Student: The site on this target, a DUF3892 domain-containing protein from Chloroflexota, features a tyrosine on a strand, offering both an aromatic ring and hydrogen-bonding groups. The binder is a 71-residue minibinder.

The target sequence is MTVHLPQPEYRDAPRPRHWSRQSQPIAPAEILVDRLQNGWILGKVVKCQRYEYGPGRSVNIYHFTLTSNGETTQIPVHSNPVVRRLIHENNLQIVPLD

The starting binder is GPPPPRSPRELAEFAPELRAFLLKRFRDDEEAGEIVDETLRAARENPDYSFDDLWDQAFVLYIQREEAKRQ

Predicted starting complex, target first:
């Protein structure tokens, strides 16, 4: 876990672990990790969206599928060592996003 | 393989380059500075990020701010 550590905080100082596409189009990797730690099931396929934003500059946005209690959601996260390690360690298949 | 560790000198060279790039996109120097500061915080917290990862982080912060303005 190289991206986020649990915050040391007062017991009564809540930090909601909330993300919605409406408020933030790309999720922090912390949201993905927190959901996996809370028992959400990681889908085997990751959809990759390549985004060019300047000359010689691009970013990969990985869309992860998570399922819990019949609920399925997609979590987009930019490429970083945390998500690349997650893909590698879980042998996830990367396919292009249409 | 793992990326090489970043030196404080390399980060000091990176920050002005990032700021110059952001100033071409923003009219507000304060906004560009905030993204630079957030990106450098990410660098301190994530020693294994490459400079490409830091550029990606900065771009994500940029698009999120632009999306918020559309609201």
């Amino acid at each position: 876990m190289t991206v986020h550590l649990p915050q040391p905080e007062y017991r009564d100082a809540p930090r909601p672990r909330h993300w919605s596409r409406q408020s933030q189009p790309i999720a922090p990797a912390e949201i993905l990790v927190d959901r996996l730690q809370n028992g959400w099931i990681l889908g085997k396929v990751v959809k990759c969206q390549r985004y060019e934003y300047g000359p010689g500059r691009s970013v990969n946005i990985y869309h992860f599928t998570l399922t819990s209690n019949g609920e399925t959601t997609q979590i987009p996260v930019h490429s970083n060592p945390v998500v690349r390690r997650l893909i590698h360690e879980n042998n996830l298949q990367i396919v292009p996003l249409d | 393989g793992p990326p090489p560790p970043r030196s404080p000198r390399e980060l000091a060279e990176f920050a002005p380059e990032l700021r110059a790039f952001l100033l071409k996109r923003f009219r507000d120097d304060e906004e560009a500075g905030e993204i630079v500061d957030e990106t450098l915080r990410a660098a301190r917290e994530n020693p294994d990020y490459s400079f490409d990862d830091l550029w990606d982080q900065a771009f994500v912060l940029y698009i999120q701010r632009e999306e918020a303005k559309r609201q």

How do they meet?

Tutor: That tyrosine is the target's Y53. The binder's F21 and F59 lie against it, and binder R25 hydrogen-bonds to its backbone. The binder's third helix also reaches the target's V59, H78, I26 and P25, while binder E17, D53 and D48 form salt bridges with target R57, R84 and R85, respectively. Every structure and binding effect here is a computational prediction, not a measurement.

Student: Call the best design so far the template. Suppose someone swaps in F21→Y/N46→I/D53→R/Q57→Y. Is that an upgrade for binding?

Tutor: No, a predicted downgrade, with no reliable placement on the target. In the template, binder D53 pairs with target R84, and binder Q57 hydrogen-bonds to target H78. Arginine at 53 could turn attraction into repulsion, but the blame can't be separated among these replacements.

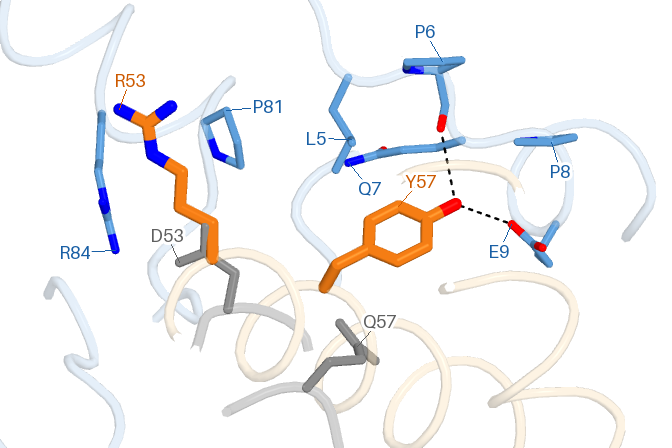
Binder D53→R/Q57→Y near target E9, P81 and R84, with old side chains gray, new ones orange and target residues blue. The close-ups each come from a single predicted structure, whose polar contacts are dashed; the text counts only contacts that most of the models share.

Student: Does the D48→R/Y49→R/Q57→E/V60→I design bind more tightly than the template?

Tutor: No, predicted binding is weaker, and its position is uncertain. The binder's loop residues D48 and Y49 normally rest on target P81, with D48 pairing with target R85. Arginines there might be repelled by that positive patch, though Q57 and V60, the binder's contacts with target H78, also change.

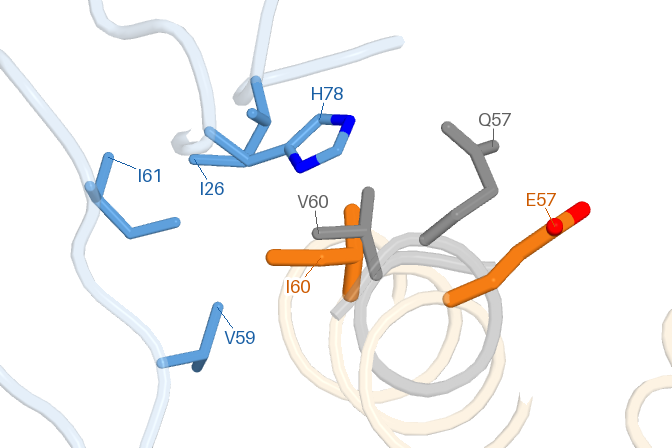
Binder V60→I/Q57→E beside target I26, V59 and H78.

Student: Is D48→E/Y49→W likely to strengthen binding?

Tutor: No, it's probably neutral, so the template stays. Glutamate keeps the charge that faces target R85, and tryptophan keeps an aromatic ring for target N80 and P81. That may explain the tolerance, but the modelled arrangement is too uncertain to show whether those contacts survive.

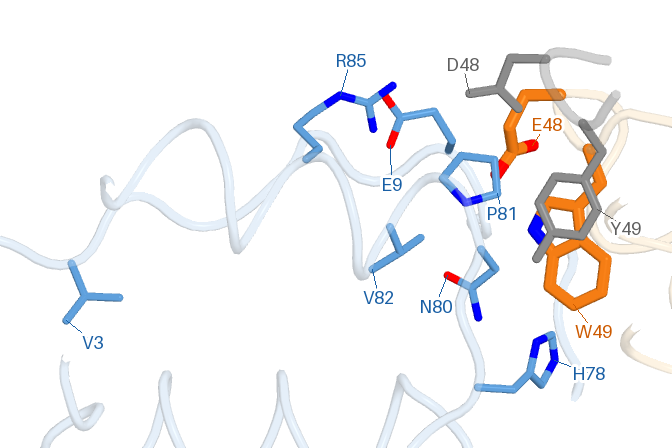
Binder Y49→W/D48→E near target N80, P81 and R85.

Student: Suppose Y49→W/W55→H is introduced. What happens to binding?

Tutor: It probably weakens. Binder W55, on the third helix, lies against target R57, and histidine is smaller and more polar. Since W49 appears in the neutral design just before, H55 is the likelier culprit, although there's no dependable structure to check.

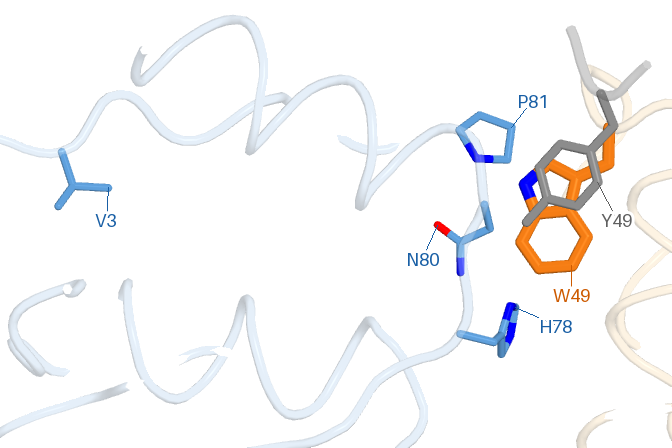
Binder Y49→W beside target H78, N80 and P81.

Student: Tell me if N46→S compromises binding.

Tutor: No, predicted binding is intact, but no better, so it isn't kept. Neither asparagine nor serine at this binder loop position makes a lasting contact with the target.

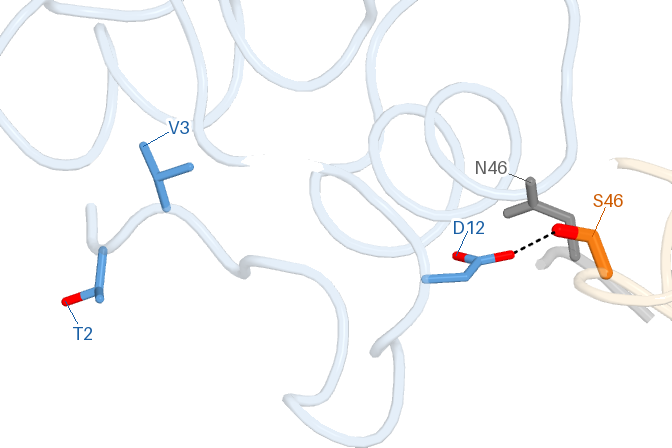
Binder N46→S with target T2, V3 and D12.

Student: Does F21→V/N46→E/D56→E/I63→Q impair binding?

Tutor: Yes, it's predicted to, and the binder's placement is unclear. Valine removes the ring that binder F21 sets against target Y53, while glutamate lengthens a side chain already touching target V59. Either could matter. Binder N46 and I63 have no consistent target contacts to lose.

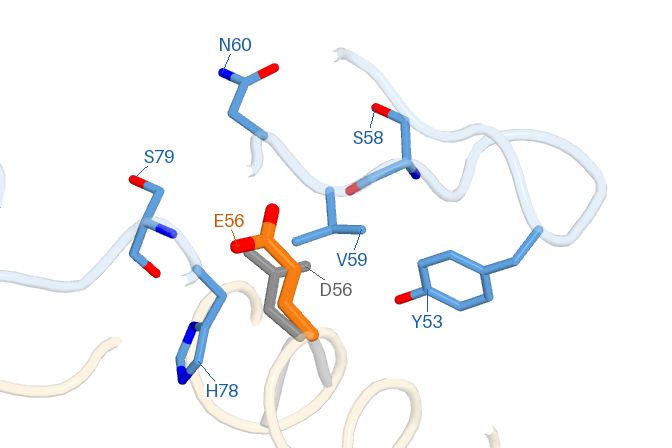
Binder D56→E, laid onto the earlier design's pose, near target Y53, V59 and H78.

Student: Would R25→V alone be an upgrade?

Tutor: No, a computed downgrade. Binder R25 reaches from the first helix to the backbone of target Y53. Valine is short and its side chain can't donate a hydrogen bond, so losing that link is the natural inference, though the new complex isn't modelled with confidence.

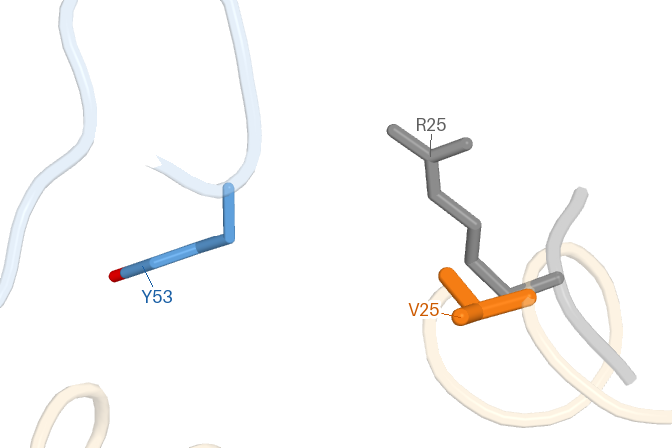
Binder R25→V beside target Y53.

Student: Does the D48→N design bind more tightly?

Tutor: No, predicted binding is essentially unchanged, and the template stands. Asparagine has nearly aspartate's shape but can't form the salt bridge with target R85. That bridge may be dispensable, although an uncertain structure leaves open what asparagine does instead.

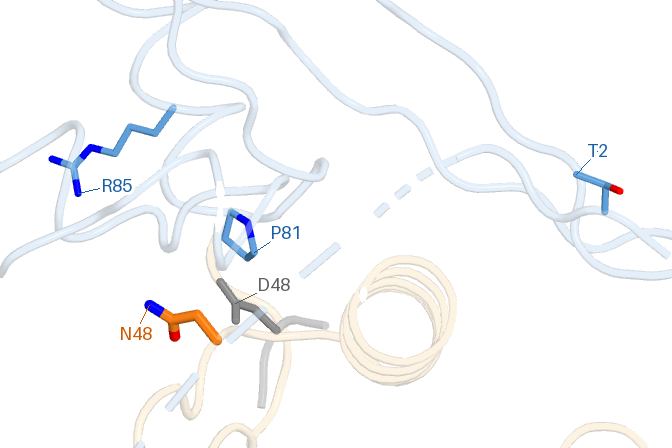
Binder D48→N near target P81 and R85.

Student: Is V60→S/Q64→T likely to strengthen binding?

Tutor: No, it probably weakens it. On the third helix, binder V60 nestles against target I26 and H78, and binder Q64 against target P25. Serine gives up nonpolar surface and threonine has less reach, so that stretch may fit more loosely. No trustworthy model shows which matters.

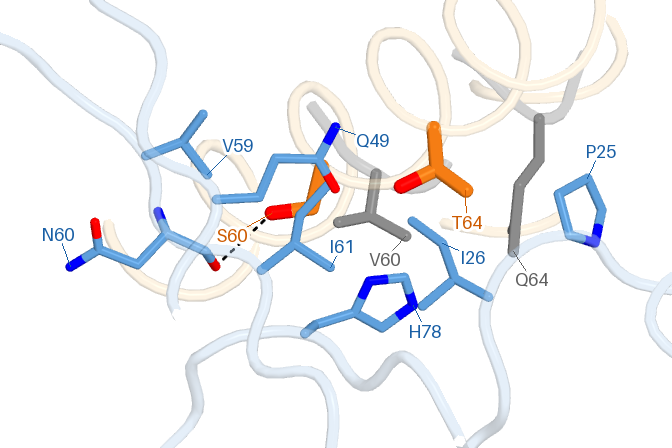
Binder V60→S/Q64→T near target P25, I26 and H78.

Student: What happens to binding with W55→F/D56→N?

Tutor: It likely improves, and this becomes the template. Binder W55 touches target R57, whereas F55 lies against both R57 and Y53. Binder N56 keeps the contact with target V59 and adds a hydrogen bond to target Y53; unlike aspartate, its amide can donate as well as accept. Binder Q57 loses its bond to target H78, but the closer engagement of the tyrosine seems to outweigh that. The replacements share the credit.

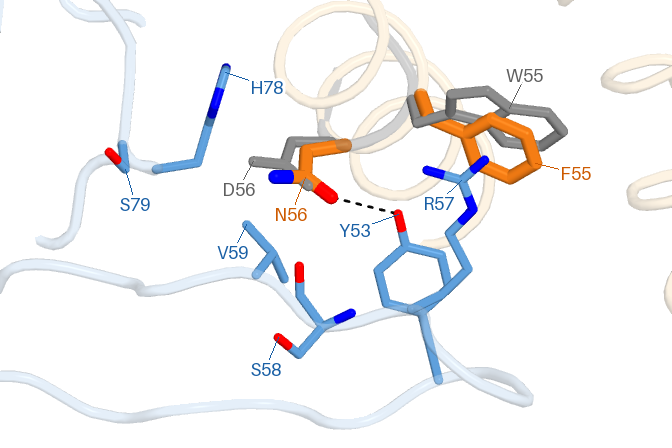
Binder D56→N/W55→F beside target Y53, R57 and V59.

Student: Tell me if R25→S/D53→E/F55→W/N56→Y compromises binding.

Tutor: Yes, severely, by prediction, and no convincing placement emerges. The binder's R25, F55 and N56 all engage target Y53. Serine is probably too short to reach its backbone, and the larger rings may crowd it. Glutamate also lengthens the binder's partner for target R84, so no single cause can be assigned.

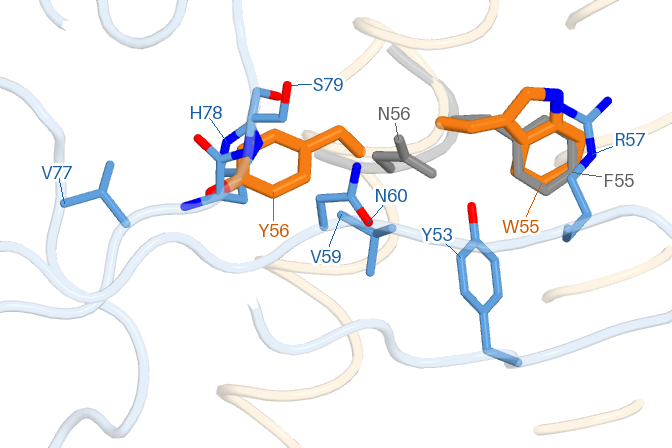
Binder N56→Y/F55→W, laid onto the earlier design's pose, near target Y53, R57 and V59.

Student: Does Q64→N impair binding?

Tutor: No, it greatly improves predicted binding and is carried forward. In the current template, binder Q64 rests against target Q24. Asparagine keeps that contact and adds a hydrogen bond to the backbone of target I26. Being one carbon shorter apparently puts the amide where this loop can use it, with less flexibility to give up. Here the gain belongs to a single replacement.

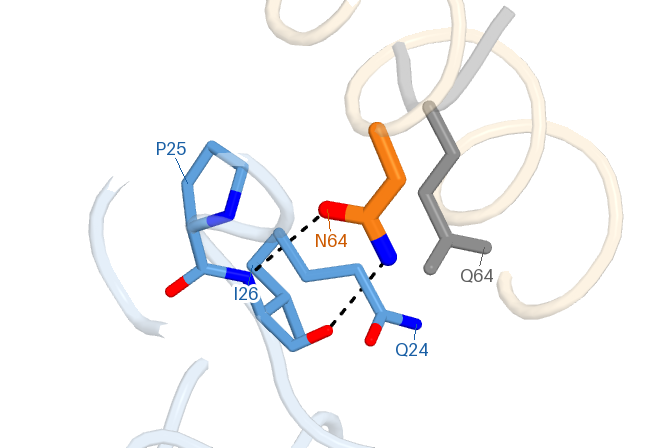
Binder Q64→N beside target Q24, P25 and I26.

Student: Suppose someone swaps in R6→K/E45→R/Y49→W/E67→A. Is that an upgrade?

Tutor: Yes, a predicted upgrade, and the whole set joins the template. Binder E45, on the second helix, sits close to the like-charged target D12; arginine removes that repulsion and just grazes target Y10 and A13. The broader ring of binder W49 adds target H78 to its contacts with N80 and P81. Binder A67 still touches target P25, position 6 still has no lasting contact, and binder Q57 regains its bond to target H78. Charge relief and wider packing are plausible causes, but neither is isolated, and W49 shows no gain in the earlier designs.

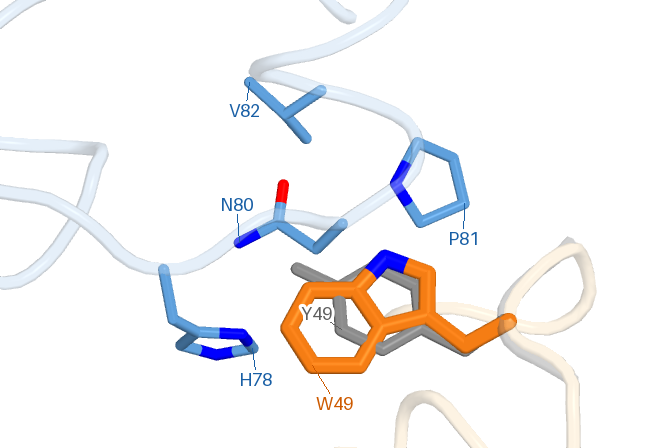
Binder Y49→W against target H78, N80 and P81.

Student: Does the E30→G/D48→E design bind more tightly?

Tutor: No, computed binding is essentially unchanged, so neither is kept. Binder E48 rests on target P81 and pairs with target R85 just as aspartate does. Binder position 30 doesn't engage the target either way, and a contact between binder Q71 and target Q22 disappears without evident cost.

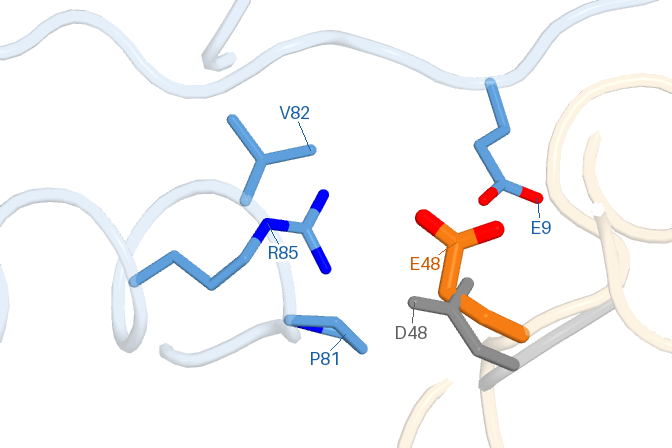
Binder D48→E near target E9, P81 and R85.

Student: Is F21→Y/F55→H likely to strengthen binding?

Tutor: No, it probably weakens it. Binder Y21 keeps its contact with target Y53, adds a hydrogen bond to that residue's backbone and touches target R57. But binder H55 touches only R57, giving up phenylalanine's contact with the tyrosine, and binder E17 loses its salt bridge to R57. Both designs with H55 fare worse, suggesting that this spot prefers a less polar ring.

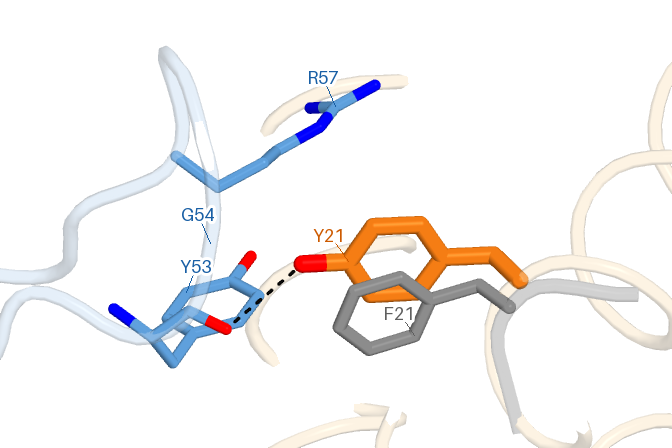
Binder F21→Y beside target Y53, G54 and R57.

Student: Suppose F21→Y/N46→S is introduced. What happens to binding?

Tutor: Probably little changes, and the template stays. Binder Y21 again adds a hydrogen bond to the backbone of target Y53, while binder S46 only brushes target E9. The new bond may merely repay the cost of taking a hydroxyl out of water. This also points toward H55 as the trouble in the previous design.

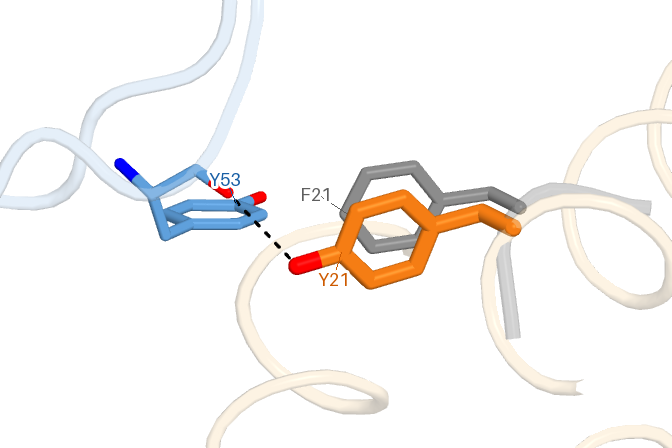
Binder F21→Y beside target Y53.

Student: Tell me if A42→T/N46→S compromises binding.

Tutor: It doesn't; it strengthens predicted binding, and both are kept. Binder position 42, on the second helix, has no lasting target contact before or after, and S46 only skims target Y10. Binder P47 now settles against Y10, while binder Q57 loses its bond to target H78. The loop may shift, but these contacts don't clearly explain the gain, and S46 brings none in the other designs that carry it.

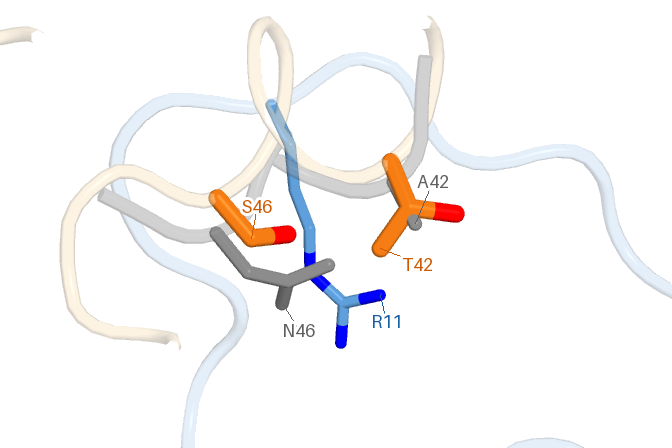
Binder N46→S/A42→T with target R11.

Student: Which design is best overall?

Tutor: That one, which carries R6→K/A42→T/E45→R/N46→S/Y49→W/W55→F/D56→N/Q64→N/E67→A. It is predicted to bind far better than the start, and its interface is modelled with confidence.

Its sequence is GPPPPKSPRELAEFAPELRAFLLKRFRDDEEAGEIVDETLRTARRSPDWSFDDLFNQAFVLYINREAAKRQ

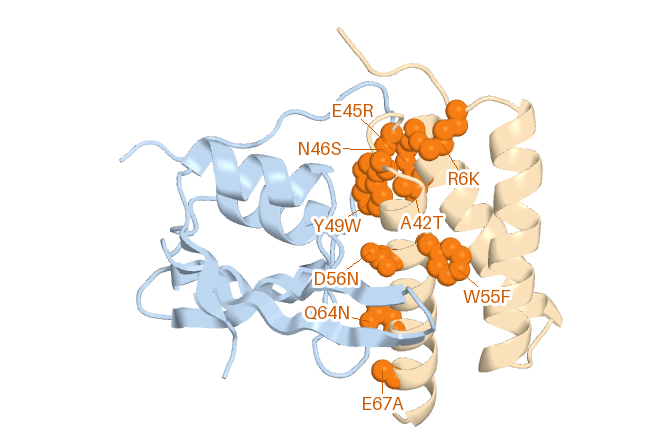
The whole final complex, with the target pale blue, the binder pale orange and side chains that differ from the start as orange spheres.

Student: So what does this target want from a binder?

Tutor: The predictions favor surrounding target Y53 with aromatic rings at binder positions 21, 55 and 59, with phenylalanine preferred at 55. Binder R25 supplies a long donor for that tyrosine's backbone, and N56 a short amide that bonds to target Y53 and the backbone of target S58. The clearest single gain is binder N64, whose amide meets the backbone of target I26.

Between those anchors, the favored design has nonpolar V60 against target I26 and H78, and broad W49 across target H78, N80 and P81. The binder's acidic E17 and D52 face target R57, and its D53 faces target R84. Binder position 48 tolerates aspartate, glutamate or asparagine.

The predictions argue against shortening binder R25. Less certainly, because these come in combinations, they discourage histidine at 55, a bulky ring at 56, serine at 60, arginines facing target R84 and R85, and an acid at 45 beside target D12.